# An antibody Fv against an acidic helical face of KaiA

A surface crowded with carboxylates and amides is hard to bind, because each polar group that gives up its water needs a new partner. That was the problem posed by this mostly helical site on the C-terminal domain of KaiA, a circadian clock protein from Synechocystis sp.

Target sequence: KPSHFYRNFSPQEKQEYLEDLSSQYREIILSYFSDEGTVNDLLDQFVNQAFFADLAISQILEIHMELMDEFSQHLKLEGRSEEVLLDYRLVLIDILAHLGEMYRRSIPR

Starting Fv: VH: EVQLVESGGGLVQPGRSLRLSCAASGFSFRLHPMNWVRQAPGKGLEWVSGISAIEGETSYADSVQGRFTISRDNGKNSLYLQMNSLRAEDTALYFCAKGLRVPSSNSGWDVWGQGTMVTVSS VL: QSELTQPRSVSGSPGQSVTISCTGSSSKIGDASYVHWYQQHPGKAPKLLISGNNQRPSGVPDRFSGSKSGNTASLTISGLQAEDEADYYCQSSNYGSPPAVFGTGTDVTVL

Structure prediction before any mutation:
């Protein structure tokens, strides 16, 4: 539904949407490297929301990069290695693959 | 702070009407589907009516179809339930509840009001 | 009128695990539906405890877990605490399809 597309939201509505998706992305990152077995459901939820909102792929990359900047600052303050941030790229790849598959399936045949 | 506050309940005779209101704050009201749920004294929860985000598509439980009308005013961040032809079995505490913003995955209702009591008796 | 059946009551001692079942027809709890769980203390509004079969909202303790298999959904409370004494309701919803249906409710007692 075009009325549910991100680009058609008011500025305040866009802010709420992005804050919510950023929070979901953070949870995916943390769950990907924890004992909890719910990461696939979180990935599916994130991808479905982005797809049905017609959210730009560049916006997803921006969410990722902003979170990585935040984690980088925290790791530096704790005196810890930042090499784990490279592993988080696997999460981004996984999300983009799921989203790409949704677009592939949506092509009329 | 996300809040839902119901009002408009009261004591009313069978066959009469009442209009319930639910005032919403702290979130983008227009983007969230909204629902009314009732609970008769000492009984369980019963879904009454729902209204979709943005387009405002309505749905009703069989027990209230044709008698109750749900509506929303997105400019006033308010949800309403017009209850006509009230019956004794409509006696209950009425809650409004908000769903997750659209577009979203299928999820439960994360914020509820405290309810407004409707009593239908002679 | 309810199409989702729960046990009327369940009890356990502090620290134990209890499980609440929610059983319905395949159209209500089958593959195409999602089950949510709510906790309600006396005199209070319901609180969302589990969403989408097994997802805990922020602020819900990890001792609460949900699952769904066949026509049955389950809520498990591990490490039962006194504050868990309340009524619990399941709710089913089909993707993109109203209405939502609530279960009959379960009174959890902490002994």
């Amino acid at each position: 539904k075009p009325s549910h597309f991100y680009r058609n939201f008011s500025p305040q509505e866009k802010q709420e949407y992005l804050e919510d998706l950023s929070s979901q992305y953070r949870e995916i990152i943390l769950s990907y490297f924890s004992d909890e077995g719910t990461v696939n459901d979180l990935l599916d939820q994130f991808v479905n929301q982005a797809f049905f909102a017609d959210l730009a792929i560049s916006q997803i990359l921006e969410i990722h990069m902003e979170l990585m900047d935040e984690f980088s600052q925290h790791l530096k303050l704790e005196g810890r290695s930042e090499e784990v941030l490279l592993d988080y790229r696997l999460v981004l790849i996984d999300i983009l693959a799921h989203l790409g598959e949704m677009y592939r399936r949506s092509i009329p045949r | 702070e996300v809040q839902l506050v119901e009002s408009g309940g009261g004591l009313v005779q069978p066959g009469r009407s009442l209009r319930l209101s639910c005032a919403a704050s702290g979130f983008s009201f227009r983007l969230h589907p909204m629902n009314w749920v009732r609970q008769a004294p000492g009984k369980g929860l019963e879904w009454v009516s729902g209204i979709s985000a943005i387009e405002g598509e309505t749905s009703y439980a069989d027990s209230v179809q044709g008698r109750f009308t749900i509506s929303r005013d997105n400019g006033k961040n308010s949800l309403y339930l017009q209850m006509n032809s009230l019956r004794a079995e409509d006696t209950a505490l009425y809650f409004c509840a908000k769903g997750l913003r659209v577009p979203s995955s299928n999820s439960g209702w994360d914020v509820w009001g405290q309810g407004t009591m409707v009593t239908v008796s002679s | 009128q309810s199409e989702l059946t729960q046990p009327r009551s369940v009890s356990g001692s502090p620290g134990q695990s209890v499980t609440i079942s929610c059983t319905g027809s395949s159209s209500k709890i089958g593959d195409a539906s999602y089950v949510h769980w709510y906790q309600q203390h006396p005199g209070k509004a319901p609180k969302l405890l589990i969403s989408g079969n097994n997802q805990r909202p922020s602020g819900v303790p990890d001792r609460f877990s949900g699952s769904k298999s066949g026509n049955t959904a389950s809520l498990t409370i591990s490490g039962l605490q006194a504050e868990d004494e309340a009524d619990y309701y399941c709710q089913s919803s089909n993707y993109g399809s109203p209405p939502a249906v609530f279960g009959t409710g379960t009174d959890v007692t902490v002994l």

All structures and outcomes here were computed predictions about the interface, not measurements. The prefixes H: and L: mark the binder's heavy and light chains, each numbered sequentially, and unprefixed residues belong to KaiA.

In the starting model, CDR-H1 lay against Phe9, Glu13 and Glu16, and CDR-H2 met the loop residues Ser3 and His4. CDR-H3 reached from His4 across to Asp20 and Gln45, while CDR-L2 touched Asp41. This design served as the first lead.

## The heavy-chain loops near Glu13 and Glu16

Step 1 combined valine in place of H:Leu31, serine in place of H:Glu55 and threonine in place of H:Ser104. The predicted verdict was greatly reduced binding. H:Leu31 had rested against Phe9 and Glu13, H:Glu55 had hydrogen-bonded to Ser3 and His4, and H:Ser104 had only grazed Gln49. Shortening the first two may have removed useful contacts, but the variant could not be placed reliably, and no single mutation could be blamed.

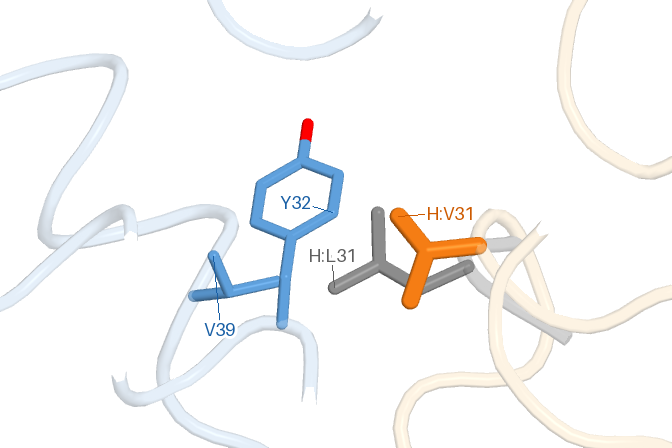
Valine in place of H:Leu31, with the old binder laid onto the new pose, the old side chain gray, the new one orange, and KaiA's Tyr32 and Val39 blue. Dashes in these pictures mark polar contacts in a single prediction; the text goes by what most predictions agree on, which may be fewer bonds.

Step 2 put threonine in place of H:Ser28 in CDR-H1. As far as predicted binding went, this was highly detrimental. The serine had held Glu16 through both backbone and side-chain hydrogen bonds, whereas the variant had no dependable binding mode. Threonine keeps the hydroxyl, so its extra methyl group may have disturbed that geometry.

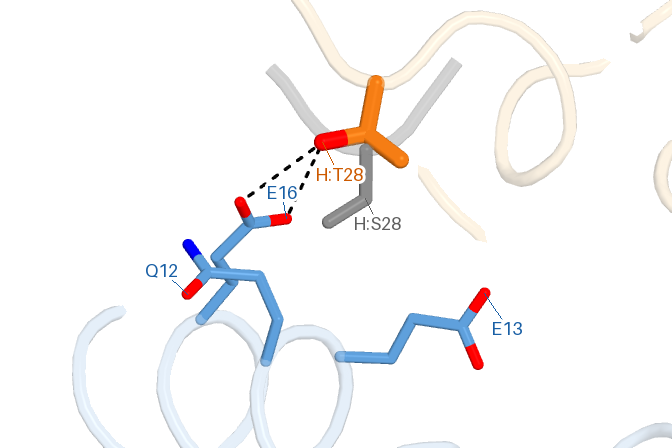
Threonine in place of H:Ser28, with KaiA's Gln12, Glu13 and Glu16.

With tyrosine in place of H:Ser28, in step 3, modelled binding came out far weaker than for the current lead. No trustworthy pose showed what became of the bonds to Glu16. Taken with threonine, this suggested that a hydroxyl alone was insufficient and that serine's compactness mattered.

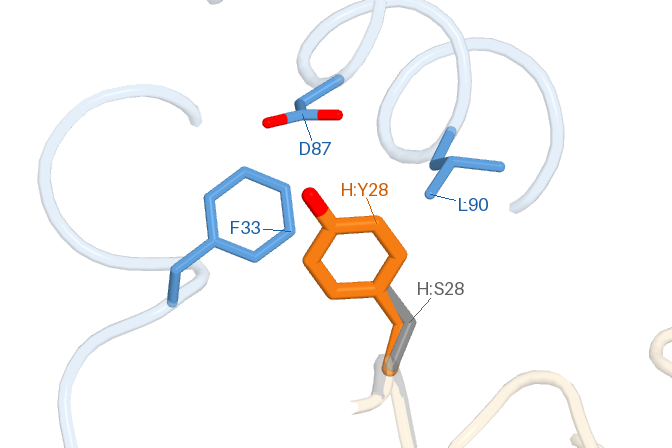
Tyrosine in place of H:Ser28, with the old binder laid onto the new pose and KaiA's Phe33, Asp87 and Leu90 drawn.

## CDR-L2 and CDR-H3 along the helices

Step 4 put tyrosine in place of L:Asn54. On this prediction, the mutation made binding little different, and it was set aside. The tyrosine kept asparagine's hydrogen bond to Asp41 and added packing against Thr38 and Asp41. Elsewhere, H:Ser104 settled against Gln49 and L:Gln55 bonded to the Asp41 backbone, but H:His32 lost Glu16 and H:Ser105 lost Gln45. The gains and losses plausibly cancelled.

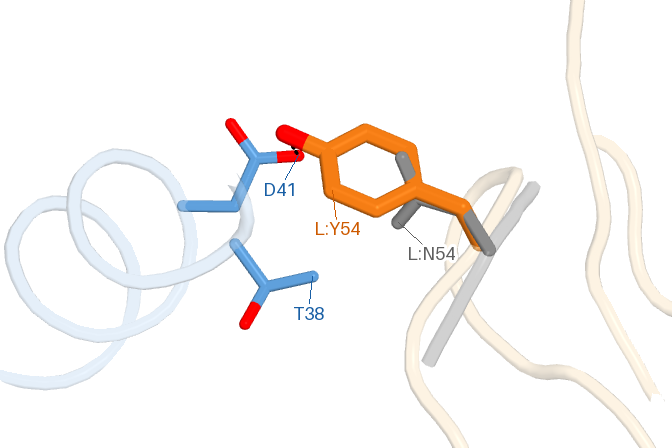
Tyrosine in place of L:Asn54, with KaiA's Thr38 and Asp41.

Step 5 brought glutamine in place of H:Glu55, lysine in place of H:Arg101 and leucine in place of H:Pro103. In that event, affinity was expected to fall steeply. The glutamate had bonded to Ser3 and His4, and the proline had nestled against His4, Phe52 and Ala53. The arginine had lain along Tyr17 and Asp20, forming a salt bridge with Asp20 and a hydrogen bond with Gln49. Lysine keeps the charge but lacks arginine's flat, multidentate head, though with three mutations and an uncertain pose the cause stayed open.

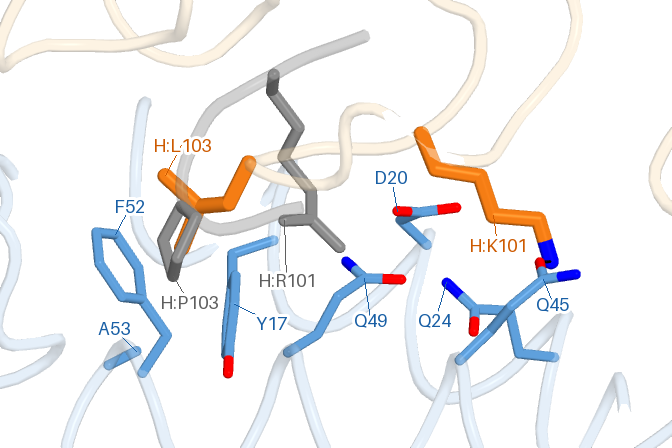
Leucine in place of H:Pro103 and lysine in place of H:Arg101, with KaiA residues including Tyr17, Asp20, Gln49 and Phe52.

Once glutamine stood in place of H:Arg101, in step 6, the Fv was predicted to bind more loosely. The variant's position on KaiA was unresolved, but a shorter, neutral side chain cannot make the salt bridge to Asp20, which probably contributed. The starting design remained the current lead.

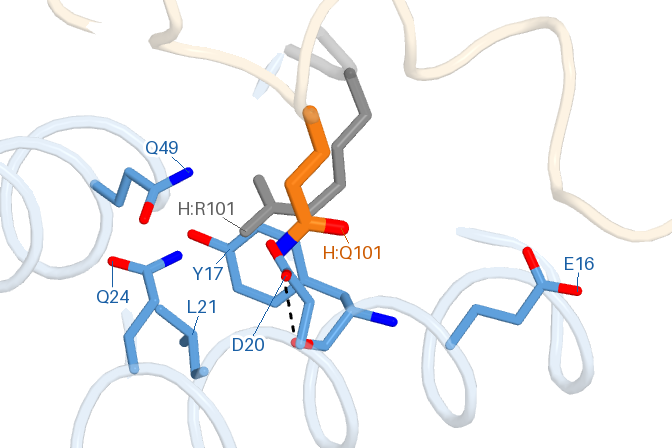
Glutamine in place of H:Arg101, with KaiA residues including Tyr17, Asp20, Gln24 and Gln49.

Step 7 paired asparagine in place of H:Pro103 with arginine in place of L:Gln55. The computed verdict was essentially unchanged binding, and the current lead stayed. Where the glutamine had only skimmed the target, arginine formed a salt bridge with Glu27, lay against Leu42 and hydrogen-bonded to Ser31 and Thr38. The asparagine gave up proline's packing and merely brushed His4 and Gln49. As the pose shifted, H:Arg101 also reached Glu27, but H:Glu55 lost its bonds to Ser3 and His4. Gains on the helices seemed to be paid for near the target's loop.

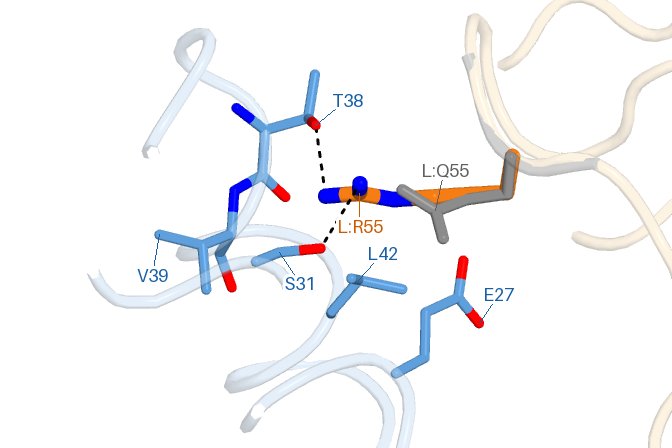
Arginine in place of L:Gln55, with the old binder laid onto the new pose and KaiA's Glu27, Ser31, Thr38, Val39 and Leu42 drawn.

## CDR-H2 and CDR-H3 around Phe52

Step 8 put phenylalanine in place of H:Ile54. For predicted binding this was beneficial, and the variant became the current lead. Isoleucine had touched only Ser3 and His4, while the larger ring also reached Phe9 and Phe52, probably burying more of this aromatic patch. The pose moved too: H:Arg30 bonded to the Ser3 backbone, H:Val102 took over the contact with Tyr17, and H:Arg101 moved its packing from Tyr17 and Asp20 to Gln24.

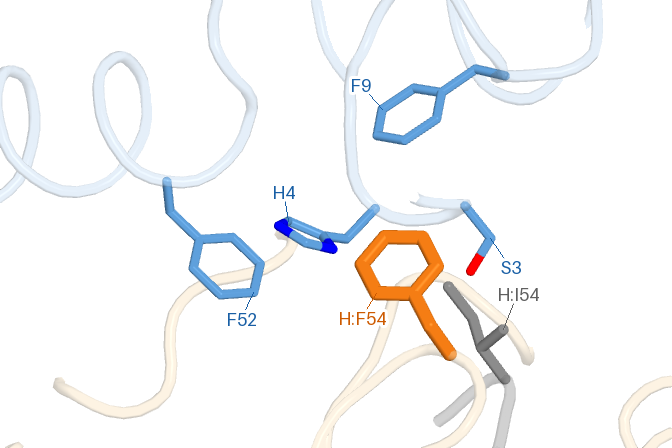
Phenylalanine in place of H:Ile54, with KaiA's Ser3, His4, Phe9 and Phe52.

With serine in place of H:Pro103, in step 9, computed binding came out stronger than for the current lead, and the mutation was carried forward. Its own contacts did not explain this, since proline had leaned on Tyr17 and Phe52 and serine scarcely reached Gln49. A more flexible loop may have let other residues settle. H:Arg30 packed against Glu13, H:Glu55 regained His4 and L:Asn54 bonded to Glu36, although light-chain contacts with Thr38, Asp41 and Leu42 were lost.

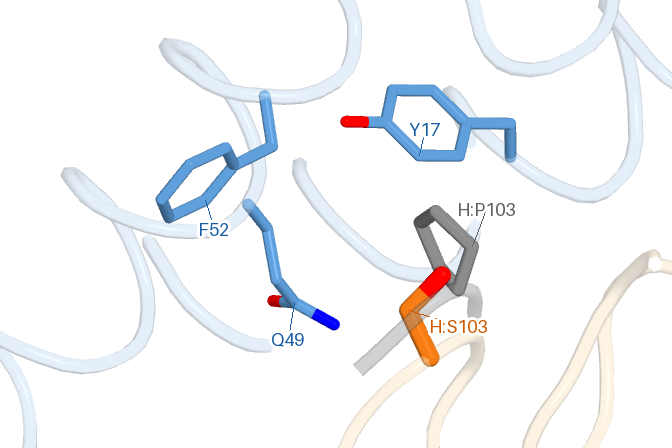
Serine in place of H:Pro103, with KaiA's Tyr17, Gln49 and Phe52.

Step 10 put asparagine in place of H:Ser103. On this prediction, the mutation made binding weaker, so serine stayed. Both residues only grazed Gln49, and the cost appeared indirect. Despite some new packing elsewhere, H:Arg101 lost its salt bridge to Asp20, H:Arg30 its packing against Glu13, and H:Glu55 its bond to Ser3.

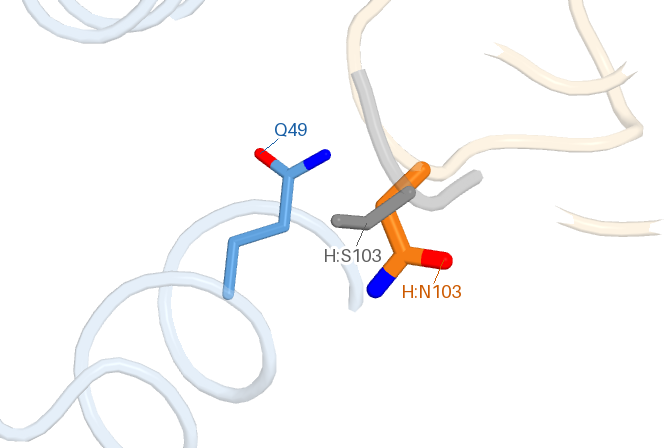
Asparagine in place of H:Ser103, with KaiA's Gln49.

## The heavy chain at Glu16 and Gln45

Step 11 combined tyrosine in place of H:His32, tyrosine in place of H:Ser105 and asparagine in place of H:Ser107. Given these mutations, affinity was expected to increase slightly, and all three were kept. In CDR-H1, H:Tyr32 preserved histidine's hydrogen bond to Glu16. In CDR-H3, H:Tyr105 made no consistent contact, like the serine before it, and H:Asn107 just began to reach Gln45. H:Glu55 lost its bond to Ser3. These contacts did not account for the small gain.

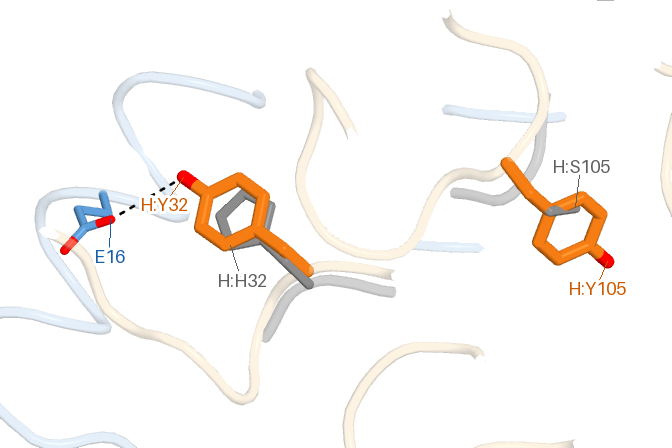
Tyrosines in place of H:His32 and H:Ser105, with KaiA's Glu16.

## The light chain and heavy-chain loops among the carboxylates

Step 12 introduced asparagine in place of H:Ser103 and arginine in place of L:Gln55. Once both were in, the Fv was predicted to bind more tightly, and it became the current lead. H:Asn103, like serine, hardly touched Gln49. The arginine turned a glancing contact with Glu27 into a salt bridge and rested against Leu42, while L:Tyr95 gained packing against Asp41. The salt bridge was a plausible cause, as asparagine alone had hurt an earlier lead, but the arginine was never tested alone. The same two residues had brought no gain in step 7, so their surroundings apparently mattered.

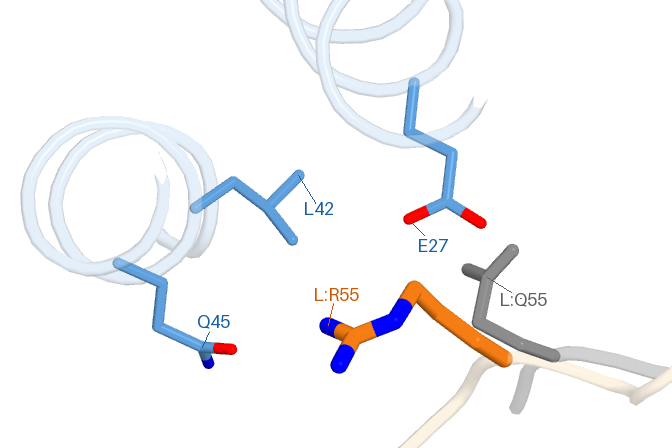
Arginine in place of L:Gln55, with KaiA's Glu27, Leu42 and Gln45.

In step 13, the predicted verdict on lysine in place of L:Tyr95, in CDR-L3, was roughly unchanged binding, and tyrosine stayed. Lysine kept the packing against Asp41 and added a salt bridge to it. However, H:Val102 lost its backbone hydrogen bond to Gln49 and L:Arg55 left Leu42, perhaps offsetting the new charge pair.

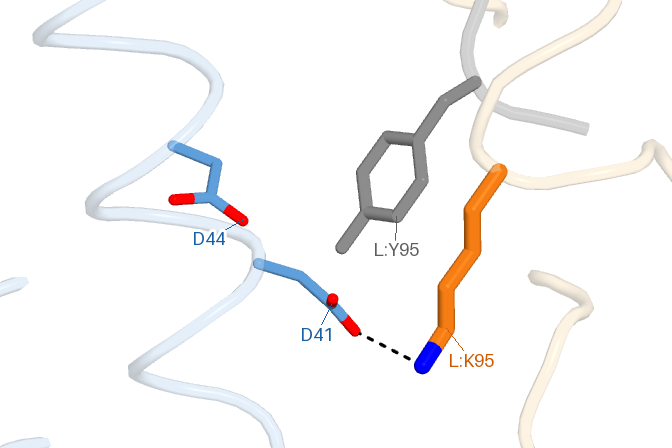
Lysine in place of L:Tyr95, with KaiA's Asp41 and Asp44.

Step 14 put histidine in place of both H:Leu31 and H:Arg101, and leucine in place of H:Asn103. As far as modelled binding went, the set was severely detrimental, and it was dropped. H:Leu31 had covered Phe9 and Glu13, H:Arg101 had bridged Asp20 and Glu27, and H:Asn103 had brushed Gln49. A short, mostly neutral histidine was unlikely to sustain those salt bridges, but no credible pose emerged and the three effects could not be separated.

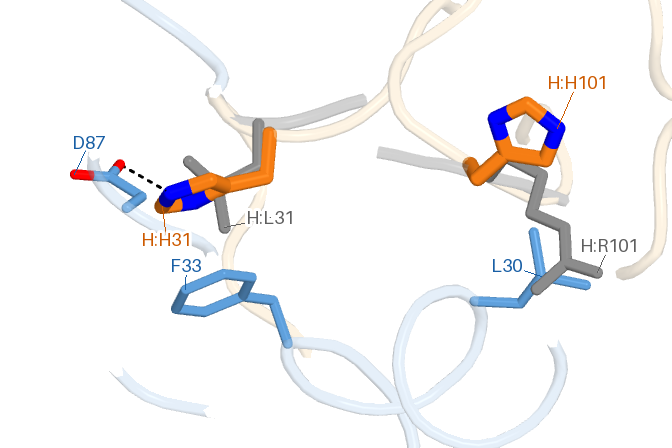
Histidines in place of H:Leu31 and H:Arg101, with the old binder laid onto the new pose and KaiA's Leu30, Phe33 and Asp87 drawn.

With glutamine in place of L:Asn54, in step 15, predicted binding came out about equal to that of the current lead, which was retained. The longer amide made a hydrogen bond to Glu36, which asparagine had only skimmed. H:Asn103 engaged Gln45 and H:Arg30 met Phe9, but H:Tyr32 lost Glu16 and L:Arg55 lost Leu42, in what looked like an even trade.

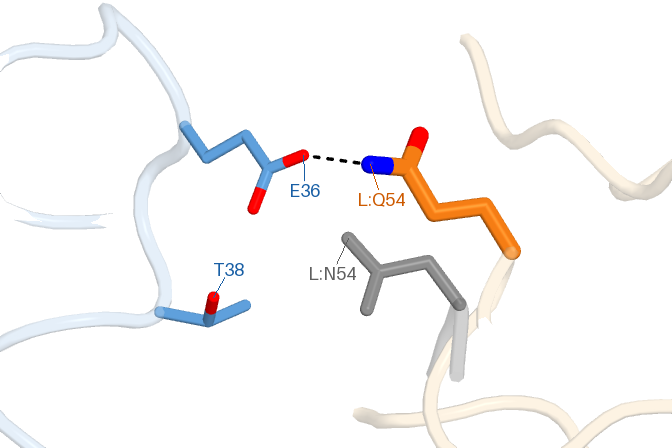
Glutamine in place of L:Asn54, with KaiA's Glu36 and Thr38.

## The whole interface

The best design was the lead from step 12. It differed from the start by H:Tyr32, H:Phe54, H:Asn103, H:Tyr105, H:Asn107 and L:Arg55. Its predicted binding was far better than the start's, with moderate confidence in the modelled interface.

Best design: VH: EVQLVESGGGLVQPGRSLRLSCAASGFSFRLYPMNWVRQAPGKGLEWVSGISAFEGETSYADSVQGRFTISRDNGKNSLYLQMNSLRAEDTALYFCAKGLRVNSYNNGWDVWGQGTMVTVSS VL: QSELTQPRSVSGSPGQSVTISCTGSSSKIGDASYVHWYQQHPGKAPKLLISGNNRRPSGVPDRFSGSKSGNTASLTISGLQAEDEADYYCQSSNYGSPPAVFGTGTDVTVL

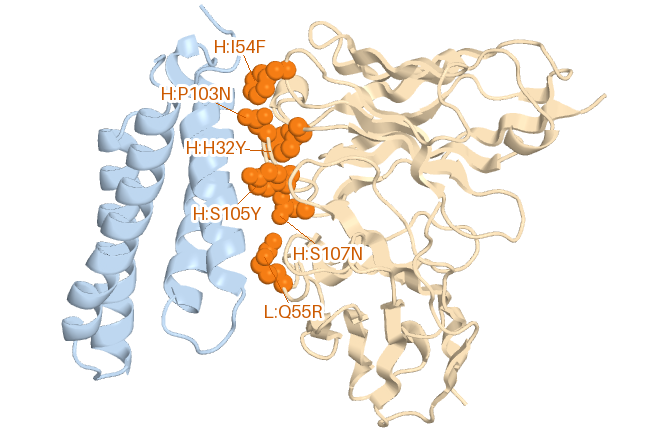
The whole final complex, with KaiA pale blue, the Fv pale orange and the side chains that differ from the start as orange spheres.

The predictions favored arginines facing KaiA's carboxylates: H:Arg30 at Glu13, H:Arg101 at Asp20 and Glu27, and L:Arg55 at Glu27. They also favored an aromatic ring at H:54 against His4 and Phe9, and a compact serine at H:28, which shared Glu16 with H:Tyr32. Nonpolar H:Leu31 and H:Val102 covered Phe9 and Tyr17. In the final model, H:Tyr105, H:Asn107, L:Tyr34 and L:Tyr95 completed the interface around Gln45 and Asp41. The preference at H:103 seemed to depend on the rest of the design.

The models argued against enlarging H:Ser28 or replacing H:Arg101 and, less surely, against replacing H:Leu31 or putting leucine at H:103, which were tried only in combinations. Extra contacts at L:54 or L:95 brought no clear predicted gain, so a new bond was best judged alongside whatever the rest of the interface gave up.